# Tuning a minibinder against a Bacillales Rho termination factor-like protein

The target is a Rho termination factor-like N-terminal domain-containing protein from Bacillales.

Target sequence: MPMFTANSYLSHKGSLVEPGADVELTEEQAKHLGDKVTPHAAAPEKPLEEKTVAELKAEAKQLEIEGYNDLKKDELVKAISESQK

Starting minibinder: SKSLKERVREKMNKLRGKLSKVELFVQFAMIFTAELAEEHPLVLGFDYDRLRREPTNKVIEEEFDNVKNQVKEQIGPKEEILDAIEEQKKIILQ

Predicted structure:
Amino acid sequence: MPMFTANSYLSHKGSLVEPGADVELTEEQAKHLGDKVTPHAAAPEKPLEEKTVAELKAEAKQLEIEGYNDLKKDELVKAISESQK
Amino acid sequence: SKSLKERVREKMNKLRGKLSKVELFVQFAMIFTAELAEEHPLVLGFDYDRLRREPTNKVIEEEFDNVKNQVKEQIGPKEEILDAIEEQKKIILQ
């Protein structure tokens, strides 16, 4: 579930969220709130499984993973995930 | 067995006489989203800074209108839910 920064006061599940605080919202909830929230800048834009093969190969290359150019998507995701431990 | 309106009223009644109108509005927003949390994942935004700066019946009424609009947008114009909001609006602003 994606993280957002509140730009205004929110009431969420009976709790008050102050401006500047982090809040976990669904994309639909964030859509309704509009500019009252901002996506968390530090979070990955999308999960590895949702990236294209080209994007995954670029990351694997930067991580110096051997044989990355011959790997399938599932294999790229696994290799990248293991390298980041 | 208790309606949303009754559950909210009971919790708000415990606070009446102890809090300002603005503080009651904020407590209402928290109680209301808590009571709906299992059935409707509602998130309410409100301008607490304006409420604190200008705590008039007009400004508080505008924020209640904003609550109603957010409910309609997020879960639809459900009369039982809107009636619970209207009841607390009338009580807080009297």
């Amino acid at each position: 579930m994606p993280m957002f920064t509140a730009n205004s006061y929110l009431s969420h599940k009976g709790s008050l969220v102050e401006p500047g605080a982090d809040v976990e919202l669904t994309e639909e909830q964030a859509k309704h709130l509009g500019d009252k929230v901002t996506p968390h800048a530090a979070a990955p834009e999308k999960p590895l499984e949702e990236k294209t093969v080209a994007e995954l190969k670029a990351e694997a290359k930067q991580l110096e993973i051997e044989g990355y150019n011959d790997l399938k998507k599932d294999e790229l995701v696994k290799a990248i995930s293991e390298s980041q431990k | 067995s208790k309606s949303l309106k009754e559950r909210v009223r009971e919790k708000m009644n415990k606070l009446r006489g102890k809090l300002s109108k603005v503080e009651l509005f904020v407590q209402f927003a928290m109680i209301f989203t808590a009571e709906l949390a299992e059935e409707h994942p509602l998130v309410l935004g409100f301008d607490y800074d304006r409420l604190r700066r200008e705590p008039t019946n007009k400004v508080i009424e505008e924020e209640f209108d904003n609550v109603k609009n957010q409910v309609k947008e997020q879960i639809g114009p459900k009369e039982e839910i809107l009636d619970a909001i209207e009841e607390q609006k009338k009580i807080i602003l009297q």

All structures and binding effects described here come from computer prediction, and none has been measured in a laboratory.

## Helix 2, the loop beyond it and the periphery

Problem: The starting design is our first reference. Its loop residue Pro41 makes a backbone hydrogen bond to the target's Gln29. What does P41Y do?

Solution: Predicted affinity falls. Tyr41 rests against the target's Lys13 and Gln29, but the hydrogen bond disappears. The binder's Val43 trades target Gln29 for Leu10, and its Val26 leaves target Leu16. Proline's rigidity may help shape this loop, and Pro41 stays.

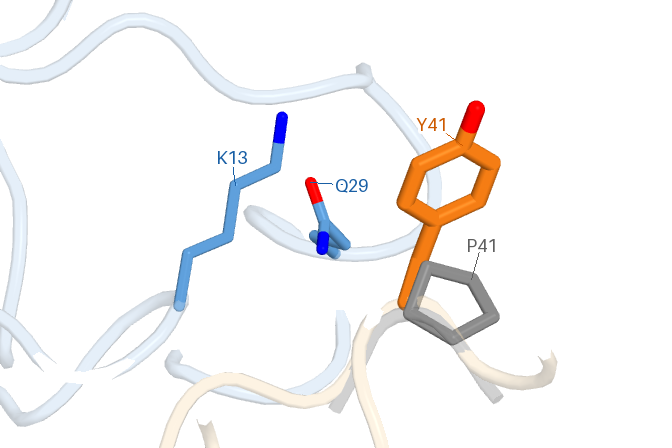
P41Y, with the old side chain in gray, the new one in orange, and target residues Lys13 and Gln29 in blue. Here and below, any dashes link polar atoms that lie close in one sampled model; the description keeps to bonds found in a majority of the models.

Problem: Glu73, in the binder's helix 4, only grazes the target's His32. How does the shorter, uncharged side chain of E73S fare?

Solution: The mutant ranks about the same and is not kept. Ser73 forms a hydrogen bond with His32, which apparently adds little.

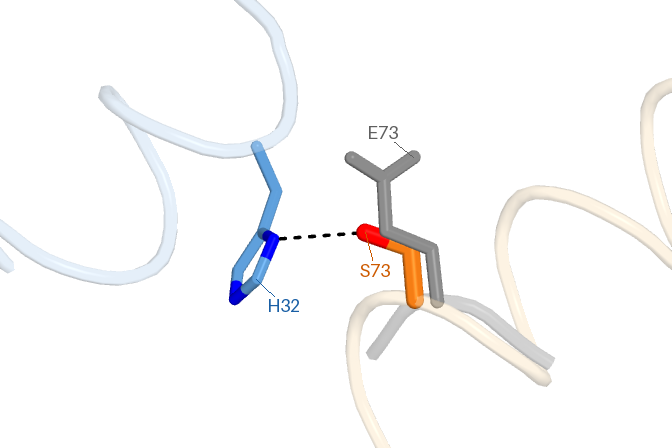
E73S beside the target's His32.

Problem: Ala34, in the binder's helix 2, lightly brushes the target's Lys13 and Gly14. What happens with A34V?

Solution: It is a poorer predicted binder, so alanine remains. Val34 brushes only Gly14. Binder residues Val43, Tyr48 and Glu73 pick up contacts, but Val26 loses target Leu16 and Pro41 loses its bond to target Gln29. Valine branches next to the backbone, which may suit this helix poorly.

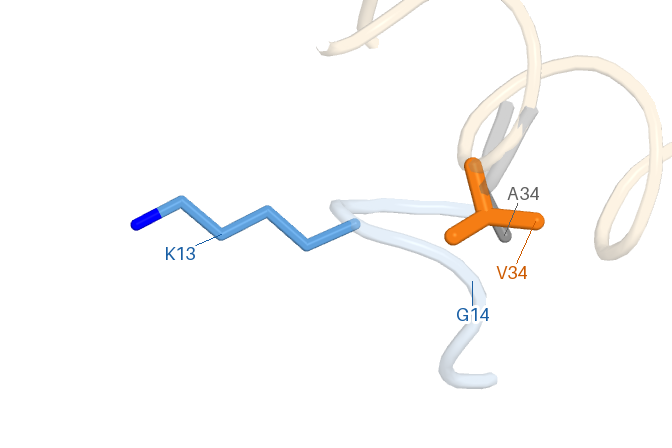
A34V with the target's Lys13 and Gly14.

Problem: The binder's loop residue Leu42 has only marginal contact with the target's Ser11 and Lys13. What follows when L42R adds a positive charge?

Solution: The predicted loss is large, and the mutant is dropped. The binder can no longer be placed reliably on the target, so there are no contacts to interpret. Repulsion from Lys13 is one possibility, and a need for a nonpolar residue is another.

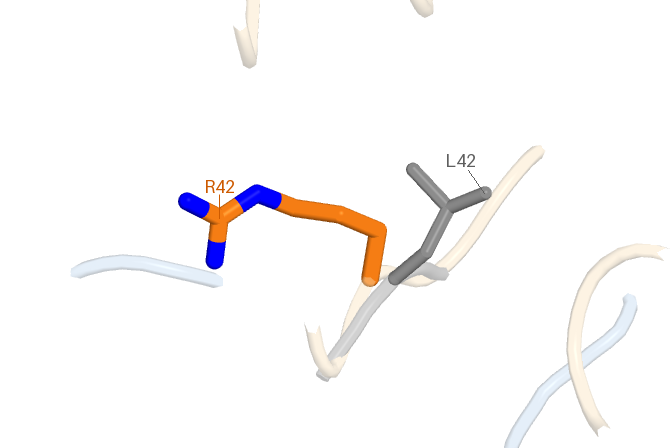
L42R, with no target residue near enough to draw.

Problem: The binder's Met30, in helix 2, hydrogen-bonds through its backbone to target Ser11 and lies across Gly14, Ser15 and Leu16. Does the more polar M30Q change things?

Solution: Predicted affinity holds steady, and the reference stands. Gln30 retains all of these contacts except Ser15, suggesting that a flexible side chain of similar length can do much the same job.

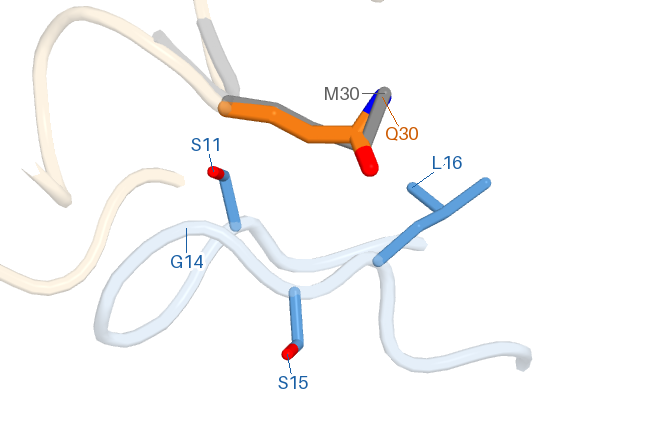
M30Q with the target's Ser11, Gly14, Ser15 and Leu16.

Problem: E73D shortens the binder's Glu73, at the fringe of target His32, while preserving its charge. How does it rank?

Solution: It ranks about level and is not adopted here. Asp73 hydrogen-bonds to His32, while the binder's Val43 exchanges target Leu25 for Leu10. As with serine, the new bond brings no evident benefit.

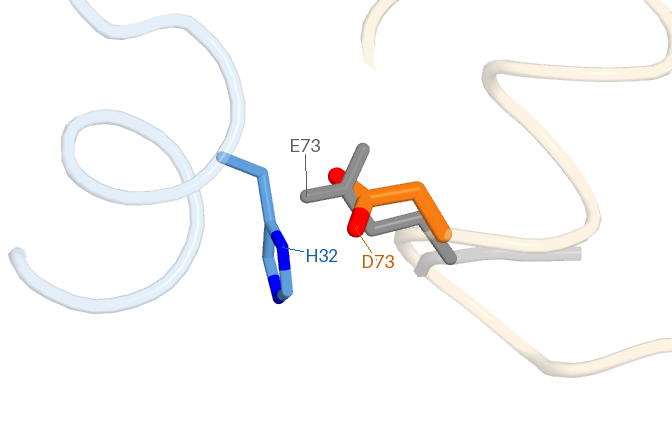
E73D beside the target's His32.

Problem: L42E puts a negative charge where the binder's Leu42 skims target Ser11 and Lys13. What is the effect?

Solution: This mutant is predicted to bind more weakly and is set aside. Glu42 makes only glancing contact with target Ser11, His12, Lys13 and Gln29. The binder's Ala37 reaches Lys13, but its Val26 and Met30 lose target Leu16, and Met30 also loses Ser15. Since either charge hurts, the position probably prefers a nonpolar side chain.

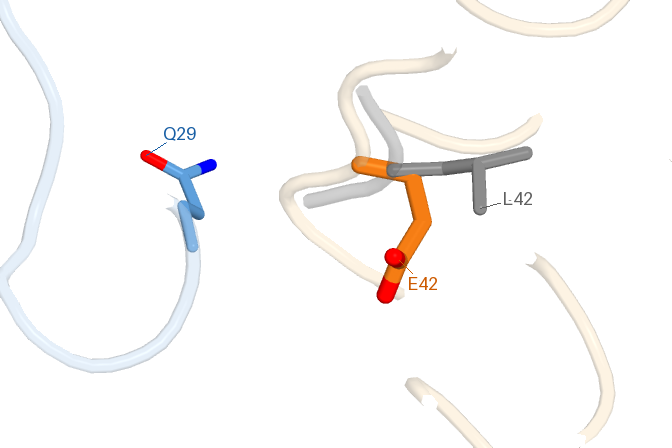
L42E near the target's Gln29.

Problem: Ile91, in the binder's helix 5, has no consistent contact with the target. Does I91D matter?

Solution: Predicted binding is essentially unchanged, and isoleucine stays. Asp91 makes no lasting contact either, which likely explains why such different chemistry is tolerated.

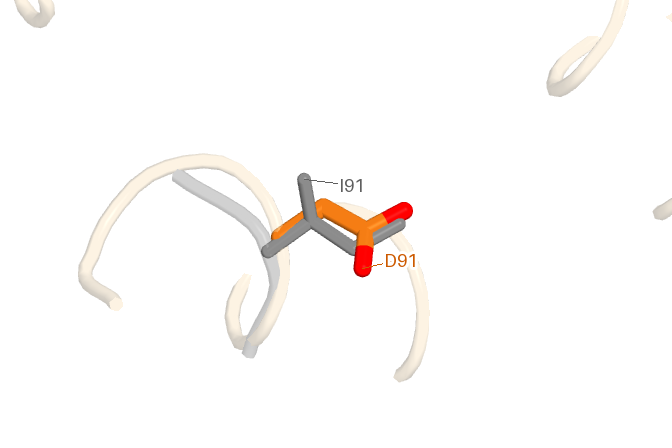
I91D, with no target residue close enough to show.

Problem: Thr33, in the binder's helix 2, nestles against target Ser11 and hydrogen-bonds to it and to the backbone of Gly14. How does another polar residue, in T33N, compare?

Solution: It ranks worse, so threonine is retained. Asn33 still touches Ser11 and bonds to the target backbone at Lys13 and Gly14, but neither it nor the binder's Met30 now bonds to Ser11. Binder Val26 also loses target Leu16. Threonine's hydroxyl seems better placed for Ser11 than the longer amide.

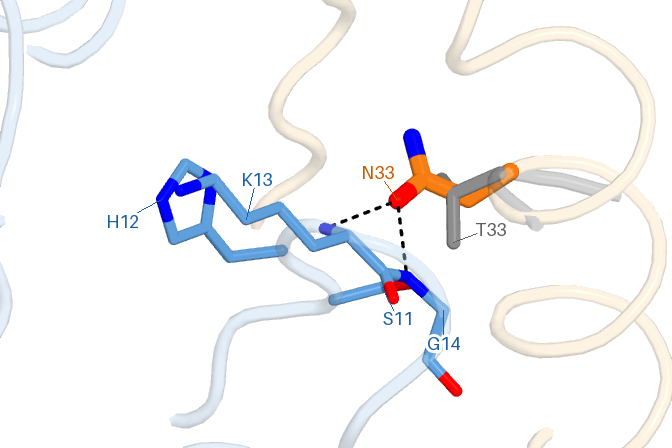
T33N with the target's Ser11, His12, Lys13 and Gly14.

Problem: One helical turn earlier, the binder's Ala29 makes a backbone hydrogen bond to target Ser11. What does the added bulk of A29L do?

Solution: Predicted affinity rises, and this mutant becomes the reference. Leu29 keeps the same bond. Elsewhere, binder residues Val43 and Phe46 gain contact with target Leu10, while Val26 loses target Leu16. Leucine adds no target contact itself, so it may act by adjusting packing within the binder.

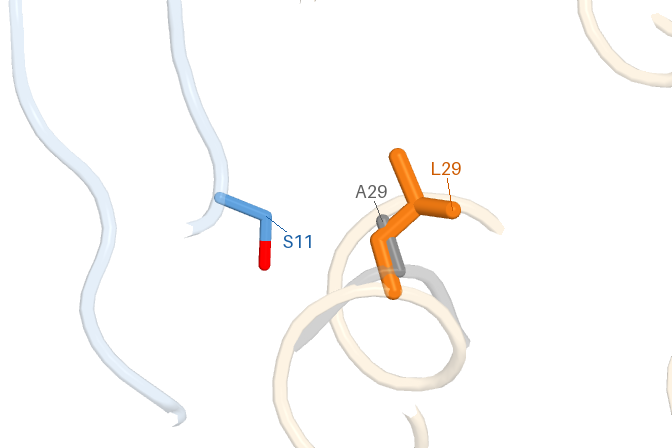
A29L beside the target's Ser11.

## The strand and the surrounding scaffold

Problem: The binder's Ala34 grazes target Lys13 and Gly14, while its Tyr48, in helix 3, now leans on target Tyr9 and Leu16. What do A34Y and Y48I do together?

Solution: The pair ranks far worse and is discarded. Tyr34 still only grazes the same residues. Ile48 holds Tyr9 but loses Leu16, and the binder's Arg52 no longer hydrogen-bonds to Tyr9. Removing the aromatic ring at 48 is a plausible cause, though this mutant alone cannot separate the mutations.

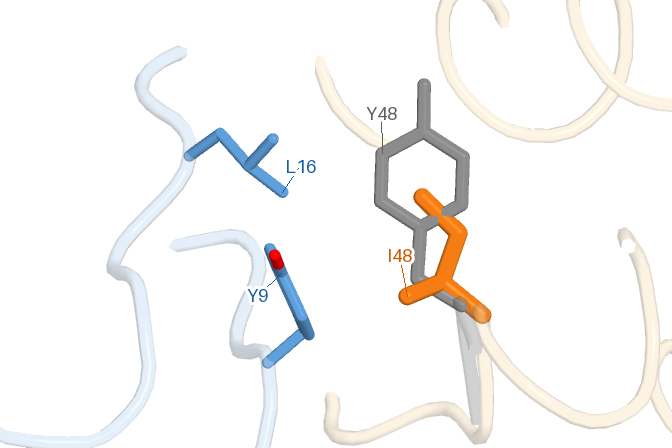
Y48I with the target's Tyr9 and Leu16.

Problem: Gly45, in the binder's strand, sits just within reach of target Tyr9, Leu10, Leu33 and Lys36, and binder Glu73 skims target His32. What comes of combining G45S and E73D?

Solution: The mutant is predicted to bind more tightly, and both mutations enter the reference. Ser45 presses against Lys36 and hydrogen-bonds to it, while Asp73 bonds to His32. E73D alone made little difference in the starting design, so the serine, whose hydroxyl is a natural partner for lysine, is the likelier contributor.

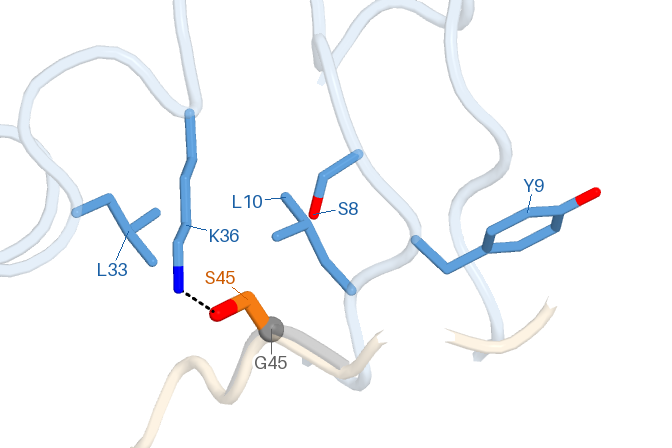
G45S with the target's Ser8, Tyr9, Leu10, Leu33 and Lys36.

Problem: Just before the strand, the binder's Leu42 now has faint contact with target Ser11, His12 and Lys13. How does L42V fare?

Solution: It is a better predicted binder and takes over as the reference. Val42 only brushes Ser11 and His12, and binder Pro41 loses its bond to target Gln29, so the contacts do not explain the gain. Valine's preference for an extended backbone might steady the start of the strand.

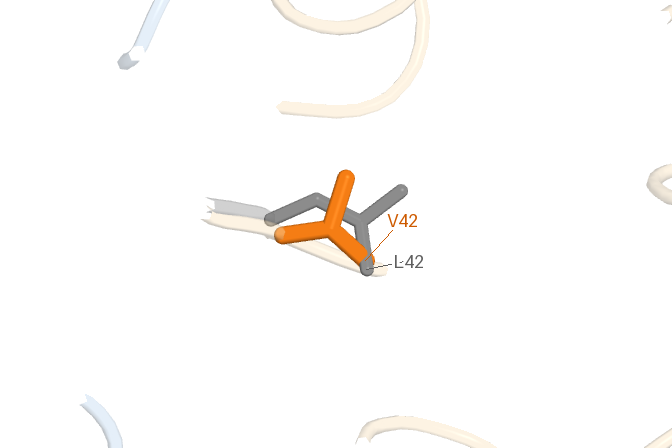
L42V, with no target residue within drawing distance.

Problem: The binder's Val42 skims target Ser11 and His12, and its Ser45 touches and hydrogen-bonds to target Lys36. What happens with V42F plus S45V?

Solution: Predicted affinity falls sharply, and neither mutation is kept. Phe42 merely grazes Ser11, while Val45 contacts target Leu10 and Lys36 without the hydrogen bond. Binder Pro41 regains its bond to target Gln29, but Met30 and Asp73 lose theirs to target Ser11 and His32, respectively. The missing hydroxyl, the bulky ring or both could be responsible.

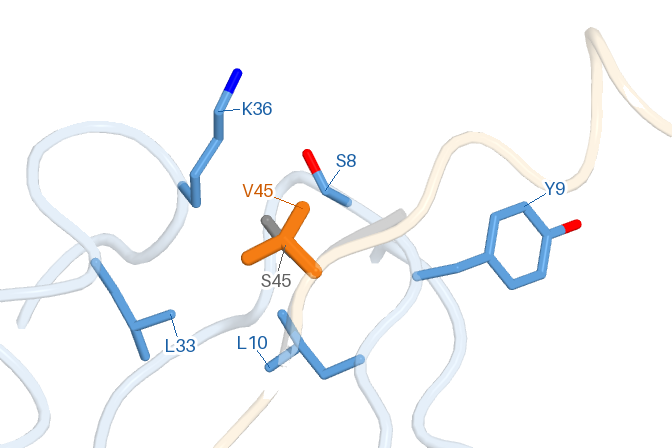
S45V with the target's Ser8, Tyr9, Leu10, Leu33 and Lys36.

Problem: The binder's Ala34 still lies at the edge of target Lys13 and Gly14. What does A34Y do by itself?

Solution: There is no clear predicted gain or loss, so the reference holds. Tyr34 makes the same light contacts. This points to Y48I as the main liability in the earlier pair, although the background differs. It also suggests that valine's problem at 34 is branching rather than size.

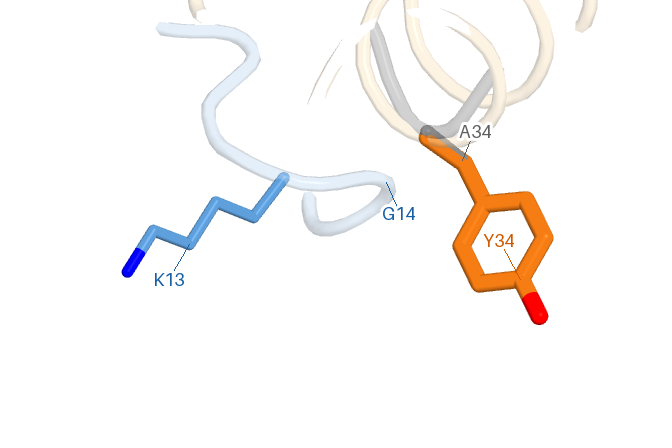
A34Y with the target's Lys13 and Gly14.

Problem: Val8, in the binder's helix 1, makes no sustained contact with the target. Does V8I shift the ranking?

Solution: The mutant ranks about the same and is not carried forward. Ile8 also stays off the interface, where an extra carbon seems to matter little.

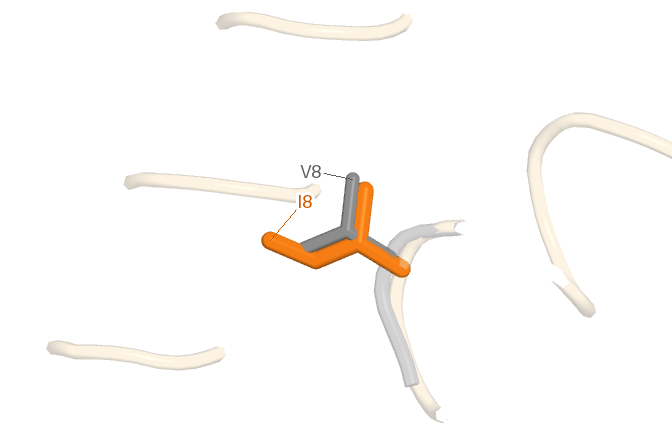
V8I, with no target residue near enough to appear.

## The interface as a whole

The best design carries A29L, L42V, G45S and E73D. It ranks far better than the start, and its interface is predicted with confidence.

Final sequence: SKSLKERVREKMNKLRGKLSKVELFVQFLMIFTAELAEEHPVVLSFDYDRLRREPTNKVIEEEFDNVKNQVKDQIGPKEEILDAIEEQKKIILQ

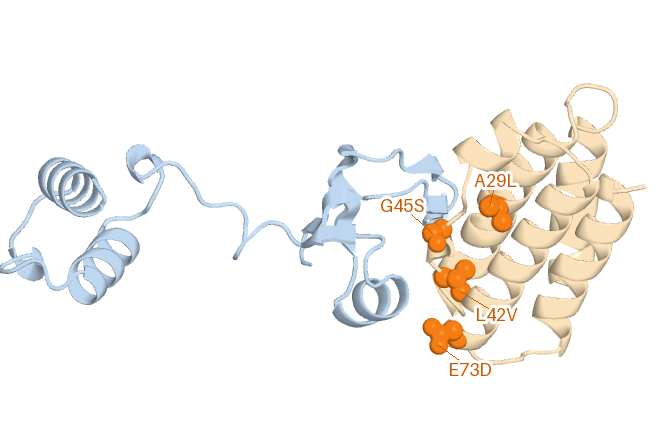
The final complex, with the target in pale blue, the binder in pale orange and the side chains that differ from the start as orange spheres.

The predictions favor a binder that pairs backbone to backbone with the target, Leu44 with target Ser11 and Phe46 with target Tyr9. Nonpolar side chains support this pairing: Val43 fits among target Leu10, His12, Leu25, Gln29 and Leu33, while Phe46 covers Tyr9, Leu10 and Leu16. Helix 2 also grips Ser11 through the backbones of residues 29 and 30.

Among the binder side chains compared, the predictions prefer small hydroxyl-bearing residues at 33 and 45, facing target Ser11 and Lys36, along with leucine at 29 and a compact, nonpolar valine at 42. They also favor keeping Pro41 and probably Tyr48, which joins Arg52 in holding target Tyr9. Positions 30 and 73 look more forgiving. The changes to avoid are a charge at 42, tyrosine at 41, asparagine at 33, valine at 34, the V42F and S45V combination, and most likely isoleucine at 48.